# A Nanobody Against the Toxin RelE3

The target was the toxin RelE3 from Gammaproteobacteria, possibly a single domain of it, and the binder was a nanobody (VHH). Every structure and binding outcome described here came from a predictive model, not from experiment.

Target sequence: MATVVYSARALDHLEQAFAFLRRENPRAARESVVAIRSAATLLAAHPLAGRRLHGDIRELVISFGQTGYVALYRFVPARQEIRILAIRHQRELHYRP

Starting nanobody: QVQLVESGGGLVQAGGSLRLACIASGRTSDLSVMAWFRQAPGKEREFVAAILLLLETTYYGESVKGRFTISRDNAKNTVYLQMNRLKPEDTAVYFCAAKESLRYPVDPGRNYAFWGQGTQVTVSS

Here is the predicted structure of the unmutated complex.
């Protein structure tokens, strides 16, 4: 299983997102943490689960309730490491293509 | 408002193991990161390991990666440092530290607001 770590940029994004949610909806903030942890567990077992965007960069949609996050990540096979590069909130995750 | 107390230090032979514990008390609900640092006499304080409390992601200093493991108790007020294959170079006072921000878990400690008093680890050759 691969190890999952967060880049400094991804931690910045998470801190801002959690601060906003805690102010507006503390229950949603706790649910978002659970969803992000579950997604990290999925990526550890299935590093290629996310949709490939460009080169070795992949995207994983993390849904909870009527909302979610989009995580950008790369898998580094030589180190068996998943690096979460960025996370953003996206309220329209349930829109159909 | 947060107190950190370390335990588990001591004298051990090279190649041996120790497990340190850090118990947090007080207003702990706002903590996001707990970490271990160490300082040998005459040297700068060195980052050892950190854990993001909610996400449970772990980070390690290069000199301890693969030998040390940071973990947390189910009770969520205690963080452990399992130290295996100890070397004389690991001799230091080990400090537990904590902070409320997720930012910069791996850094020389300037962003950590709360510190324990330290526990001595001595590895003999």
């Amino acid at each position: 299983m691969a190890t999952v770590v967060y880049s400094a940029r991804a931690l910045d994004h998470l801190e801002q997102a959690f601060a906003f949610l805690r102010r507006e909806n503390p229950r949603a903030a706790r649910e978002s943490v659970v969803a992000i942890r579950s997604a990290a567990t999925l990526l550890a077992a299935h590093p290629l689960a996310g949709r490939r965007l460009h080169g070795d960069i992949r995207e994983l949609v993390i849904s909870f309730g009527q909302t979610g996050y989009v995580a950008l990540y790369r898998f580094v096979p030589a180190r068996q490491e998943i690096r979460i590069l960025a996370i953003r909130h996206q309220r329209e995750l349930h829109y159909r293509p | 408002q947060v107190q950190l107390v370390e335990s588990g230090g001591g004298l051990v032979q090279a190649g041996g193991s120790l497990r340190l514990a850090c118990i947090a008390s007080g207003r702990t609900s706002d903590l996001s990161v707990m970490a271990w640092f160490r300082q040998a006499p005459g040297k700068e304080r060195e980052f050892v390991a950190a854990i993001l409390l909610l996400l449970e992601t772990t980070y390690y200093g290069e000199s301890v990666k693969g030998r040390f493991t940071i973990s947390r108790d189910n009770a969520k007020n205690t963080v452990y440092l399992q130290m295996n294959r100890l070397k004389p170079e690991d001799t230091a006072v080990y400090f537990c530290a904590a902070k409320e921000s997720l930012r910069y878990p791996v850094d020389p400690g300037r962003n950590y607001a709360f510190w324990g008093q330290g526990t001595q680890v001595t590895v003999s050759s």

Residues are numbered sequentially along each chain, not by an antibody scheme.

The starting design held the target with two loops. In CDR2, T57 lay against the target's strand residues V5 and Y6, and Y59 hydrogen-bonded to that Y6's backbone. The nanobody's L54 met target V33, L55 met target Y6 and I36, and E56 formed a salt bridge with target R37.

CDR3 covered a target helix. Its L102 rested on the helix's L14, E15 and F18 and made a backbone hydrogen bond to E15. The loop's S101 also bonded to target E15, R103 formed a salt bridge with target D12, and P105 leaned on target L11.

Each round altered the baseline, the best design up to that point.

## Round 1: L102R

With L102R in CDR3, the nanobody was predicted to bind far more weakly. The leucine had covered target L14, E15 and F18, whereas the arginine variant could not be placed with confidence. Although target E15 offered an opposite charge, this patch was largely hydrophobic and probably a costly place to bury arginine.

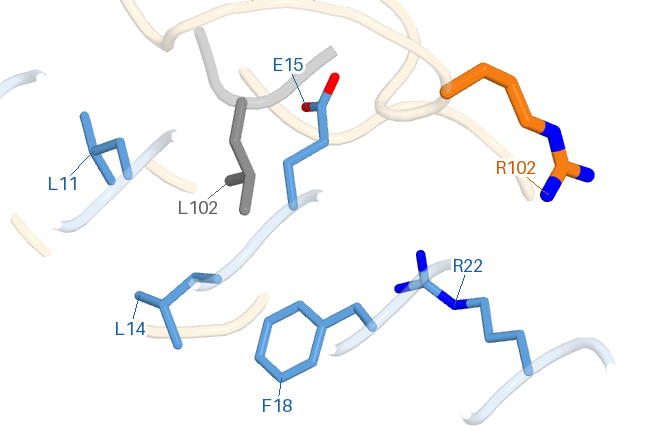
L102R laid onto the baseline pose near target L11, L14, E15, F18 and R22, with the old side chain gray, the new one orange and target residues blue. The close-ups each come from a single predicted structure, whose polar contacts are dashed; the text counts only contacts that most of the models share.

## Round 2: Y59F

The CDR2 change Y59F was inferior by the score. Tyrosine had hydrogen-bonded to the backbone of target Y6, while phenylalanine kept no lasting contact. The two differ only by a hydroxyl, which suggested that this group tied the ring to the target's strand.

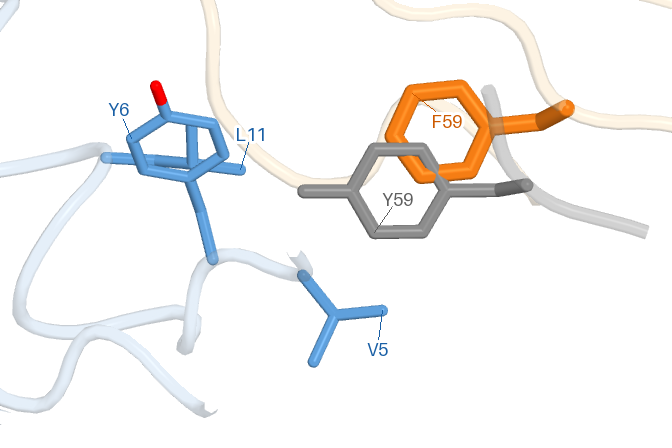
Y59F beside target V5, Y6 and L11.

## Round 3: T57D

T57D, also in CDR2, gave much weaker predicted binding. Threonine had nestled against target V5 and Y6, but no reliable complex emerged with aspartate. Trading a methyl-bearing side chain for a charged one plausibly spoiled a close, partly nonpolar fit.

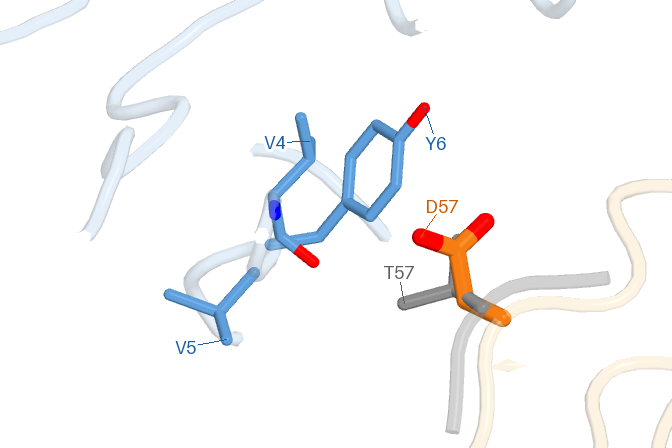
T57D beside target V4, V5 and Y6.

## Round 4: L54G, E56T and L102R

Together, L54G, E56T and L102R were far inferior by the score. The original residues had supplied contact with target V33, the salt bridge to target R37 and coverage of the helix, and the variant's placement was uncertain. L102R had been very damaging alone, so little could be learned about the other two changes.

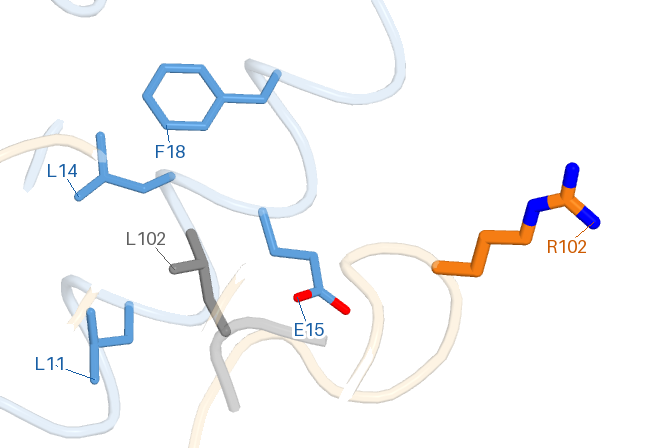
L102R from this variant, laid onto the baseline pose near target L11, L14, E15 and F18.

## Round 5: E56D, L102Y and P105M

The combination of E56D, L102Y and P105M was level with the baseline by the score and was not kept. Y102 lay on target L11 and L14 and preserved the backbone bond to target E15. The shorter D56 only grazed target R37, as M105 did target L11. The nanobody's L55 shifted from target I36 to V33, and S101 lost its hydrogen bond. An aromatic ring thus seemed tolerable at position 102, though gains and losses may have cancelled.

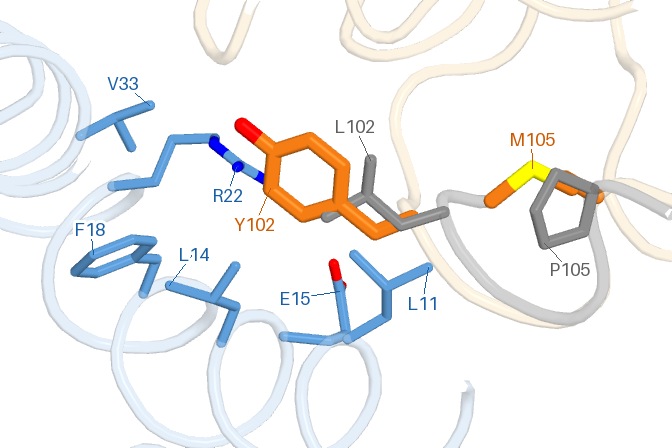
L102Y and P105M among target L11, L14, E15, F18, R22 and V33.

## Round 6: L54E

L54E in CDR2 was predicted to bind more tightly and became the baseline. Leucine had touched only target V33. Glutamate kept that contact, added a salt bridge to target R22 and hydrogen-bonded through its backbone to target R37. It probably suited this spot because its methylene groups could lie against valine while its carboxylate reached the arginine.

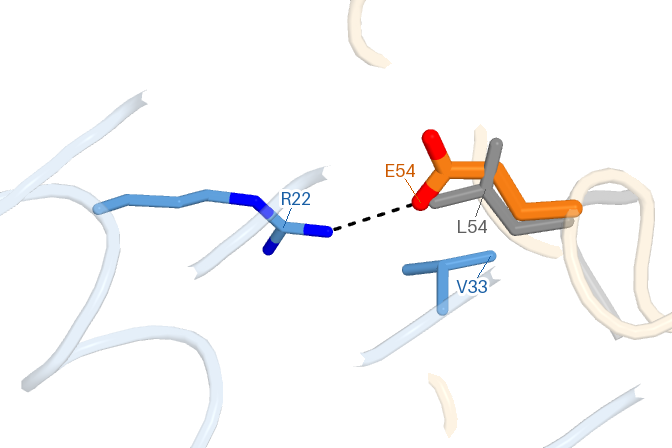
L54E with target R22 and V33.

## Round 7: Y59R

The score placed Y59R far below the new baseline. Here the nanobody's tyrosine had rested on target V5 as well as bonding to the backbone of target Y6, and with arginine the model found no convincing arrangement. Arginine can donate hydrogen bonds, but apparently could not replace a rigid ring carrying a well-positioned hydroxyl.

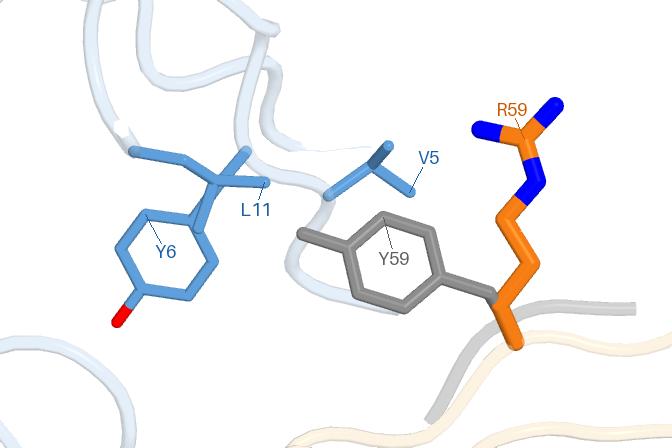
Y59R beside target V5, Y6 and L11.

## Round 8: L55W

Predicted binding was much weaker with L55W in CDR2. Leucine had sat among target Y6, F18 and I36. Tryptophan reached target L14, F18, V33 and I36 but left Y6, and the nanobody's L102 lost its hold on target F18. The large ring may have crowded a hydrophobic patch that the two loops shared.

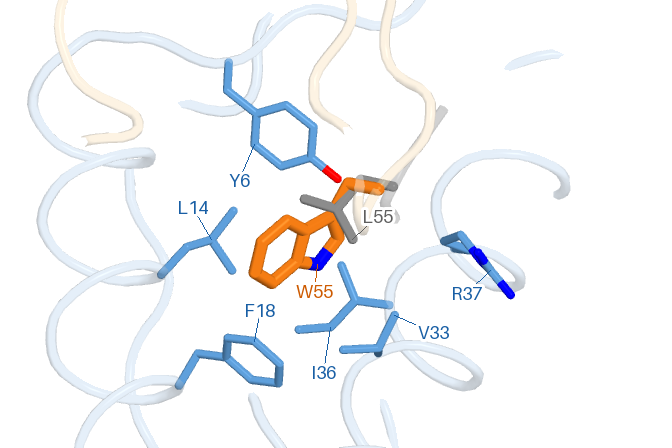
L55W among target Y6, L14, F18, V33, I36 and R37.

## Round 9: L55S

L55S proved far inferior by the score. Leucine's contacts with target Y6, F18 and I36 gave way to an uncertain pose. Small, polar serine presumably left the patch unfilled, so the site appeared to need nonpolar bulk, though less than tryptophan brought.

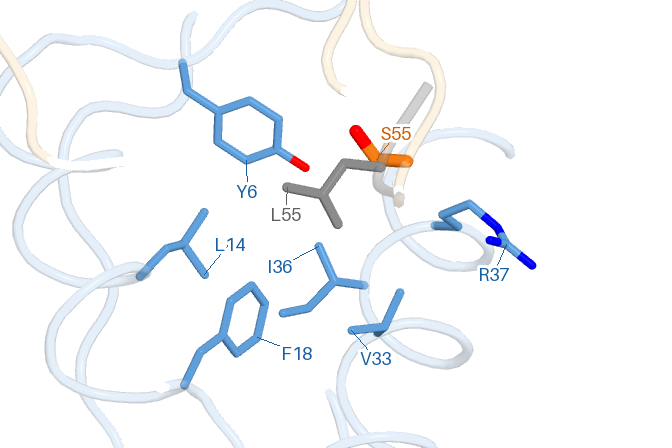
L55S laid onto the baseline pose among target Y6, L14, F18, V33, I36 and R37.

## Round 10: E56D, Y104W and P105V

A variant carrying E56D, Y104W and P105V was predicted to bind more weakly. E56 had lain against target R37, but D56 made no persistent contact. W104 lost tyrosine's faint touch on target A8, and V105 only brushed target L11, where proline had rested. Each contact thinned, and the loss could not be assigned to one change.

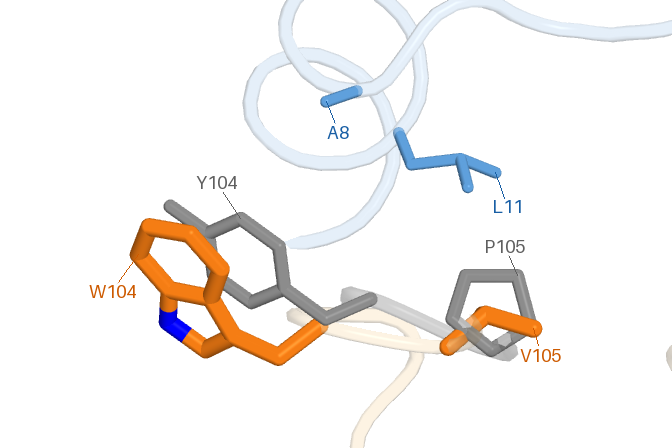
P105V and Y104W near target A8 and L11.

## Round 11: S101T

The CDR3 change S101T was far inferior by the score. Serine had hydrogen-bonded to target E15, and the threonine variant yielded no trustworthy pose. Threonine retains a hydroxyl, and this bond had vanished in round 5 without a net penalty, so the extra methyl may have crowded or distorted the loop.

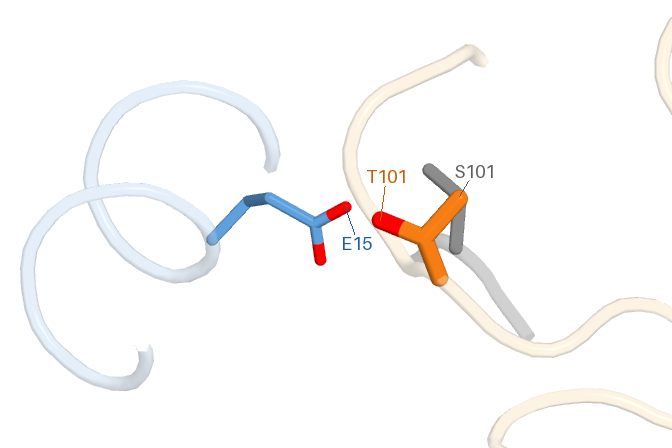
S101T laid onto the baseline pose beside target E15.

## Round 12: L55D

With L55D, the nanobody was expected to bind far more weakly. The model could not settle on a complex once aspartate replaced the leucine facing target Y6, F18 and I36. A carboxylate is costly to strip of water, which fitted the view that this site needed a medium-sized hydrophobic group.

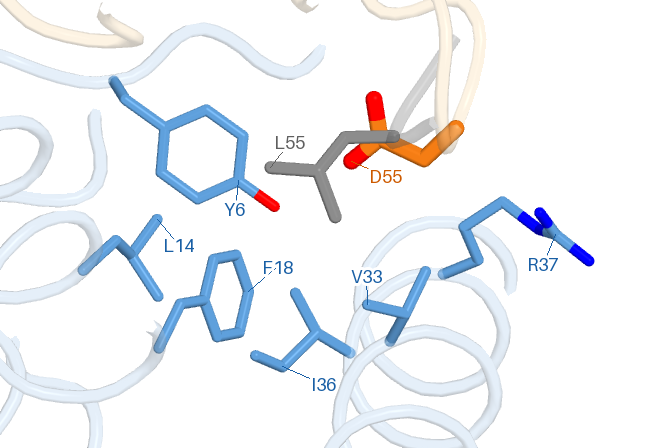
L55D laid onto the baseline pose among target Y6, L14, F18, V33, I36 and R37.

## Round 13: L102T

L102T was greatly inferior by the score. Leucine had touched target F18 and made the backbone bond to target E15, but the threonine variant had no dependable placement. Shorter and more polar, threonine probably could not cover the helix as leucine, or the tyrosine of round 5, had done.

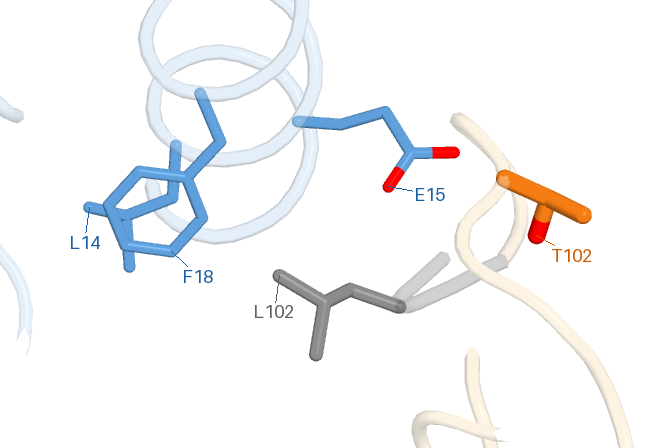
L102T laid onto the baseline pose near target L14, E15 and F18.

## Round 14: P105I

P105I in CDR3 left predicted binding essentially unchanged and was not adopted. Isoleucine rested on target L11 just as proline had. The nanobody's L102 gained contact with target L11 and E15, while R103 ceased to lie against target D12. Proline's ring therefore seemed dispensable when another nonpolar group filled its place.

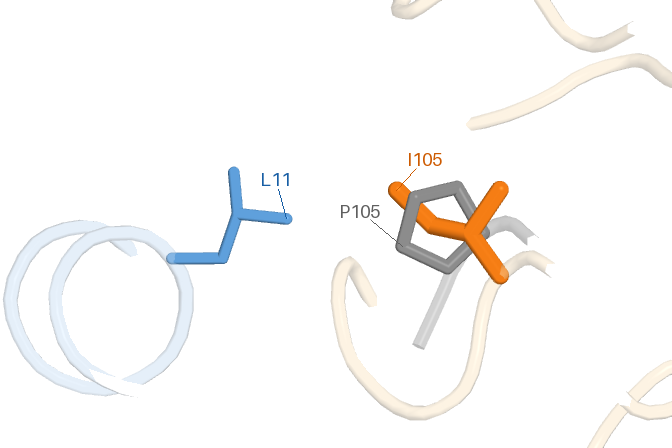
P105I beside target L11.

## Round 15: S32R

S32R in CDR1 was superior by the score and was carried forward. Serine had made no consistent contact, whereas arginine lay against target R22, bringing two positive charges close together. Arginines can stack, and the nanobody's E54, also paired with target R22, may have eased the repulsion, but the contacts did not fully explain the gain.

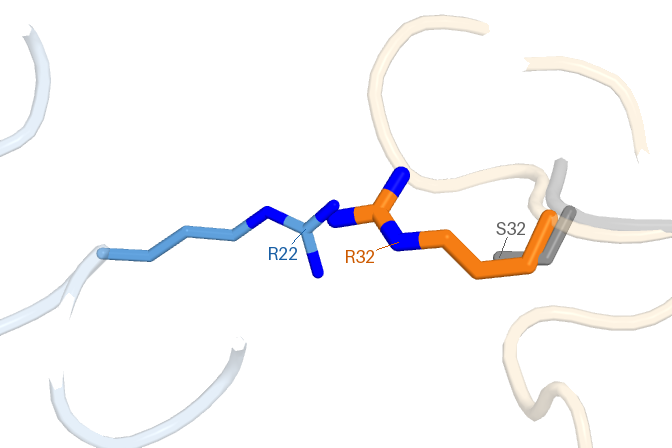
S32R beside target R22.

## Round 16: Y59E, S101G and L102M

Predicted binding became far weaker when Y59E, S101G and L102M were combined. E59 lost tyrosine's contacts with target V5 and Y6, and G101 scarcely reached target E15. M102 lay on target L11, L14 and E15 but lacked leucine's F18 contact and backbone bond. The nanobody's L52 picked up target L11, while P105 left it and R103 lost a salt bridge to target E15. With both loops disturbed, no single change could be blamed.

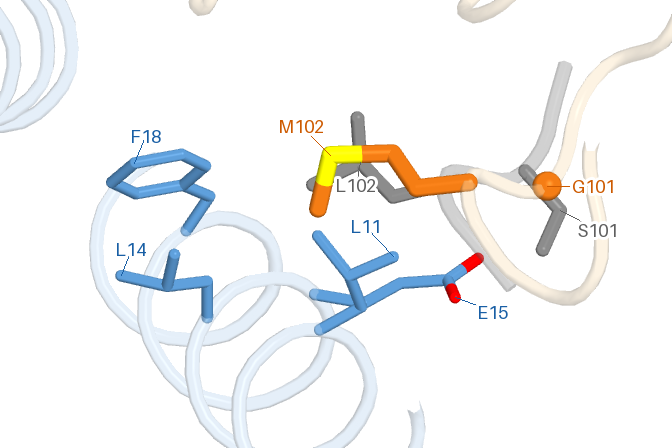
L102M and S101G near target L11, L14, E15 and F18.

## Round 17: E100P, Y104G and P108A

The CDR3 changes E100P, Y104G and P108A together were predicted to bind more tightly, and all three entered the baseline. Y104 had only skimmed target A8, whereas G104 made a backbone hydrogen bond to target D12. Positions 100 and 108 had no stable contact before or after.

Elsewhere, the nanobody's E56 regained its salt bridge to target R37, T57 regained target V5, and framework E62 paired with target R79, while the E54 backbone bond and the S101 bond disappeared. A reshaped loop may have reseated the nanobody, but no change was tested alone.

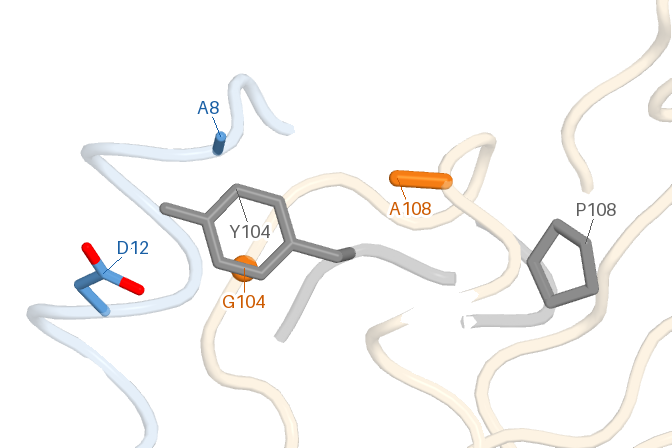
Y104G and P108A with target A8 and D12.

## Round 18: E56S, L102D and P105R

By the score, the set of E56S, L102D and P105R was far inferior. In the baseline, these positions had supplied the salt bridge to target R37, broad coverage of the helix and contact with target A8. The variant could not be positioned reliably. Aspartate facing hydrophobic residues and the acidic target E15 was a plausible cause, though not an isolated one.

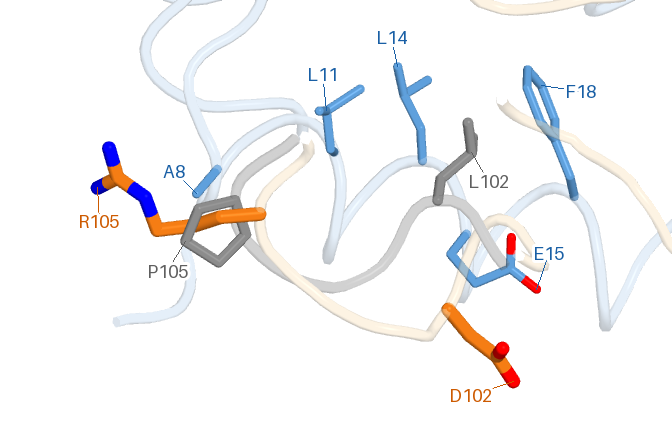
L102D and P105R laid onto the baseline pose near target A8, L11, L14, E15 and F18.

## What the target asked of a binder

The best design overall came from round 17 and carried S32R, L54E, E100P, Y104G and P108A. It was predicted to bind far more tightly than the starting nanobody, with a confidently modelled interface.

Final nanobody: QVQLVESGGGLVQAGGSLRLACIASGRTSDLRVMAWFRQAPGKEREFVAAILLELETTYYGESVKGRFTISRDNAKNTVYLQMNRLKPEDTAVYFCAAKPSLRGPVDAGRNYAFWGQGTQVTVSS

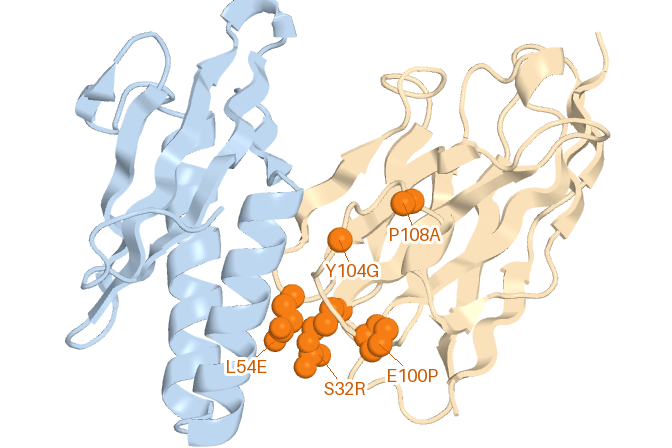
The final complex, with the target pale blue, the nanobody pale orange and side chains that differ from the start shown as orange spheres.

The predictions favored a hydrophobic center built from two nanobody leucines: L55 against target Y6, F18, V33 and I36, and L102 against target L11, L14, E15 and F18. Tyrosine appeared tolerable at 102, but only in combination. Along the target's strand, they favored threonine at nanobody position 57 and tyrosine, with its hydroxyl, at 59.

Around this center, the favored nanobody had glutamates at 54 and 56 to meet target R22 and R37, and arginine at 32 beside target R22. In CDR3 it kept serine at 101, R103 against target D12 and E15, and proline at 105, where isoleucine had done about as well. Glycine at 104 was favored as part of a package with P100 and A108.

The predictions argued against charged or small polar residues at nanobody positions 55 and 102, tryptophan at 55, aspartate at 57, threonine at 101 and replacement of Y59. The modelled gains came from changes around the edge of the interface that left its hydrophobic center and strand contacts in place.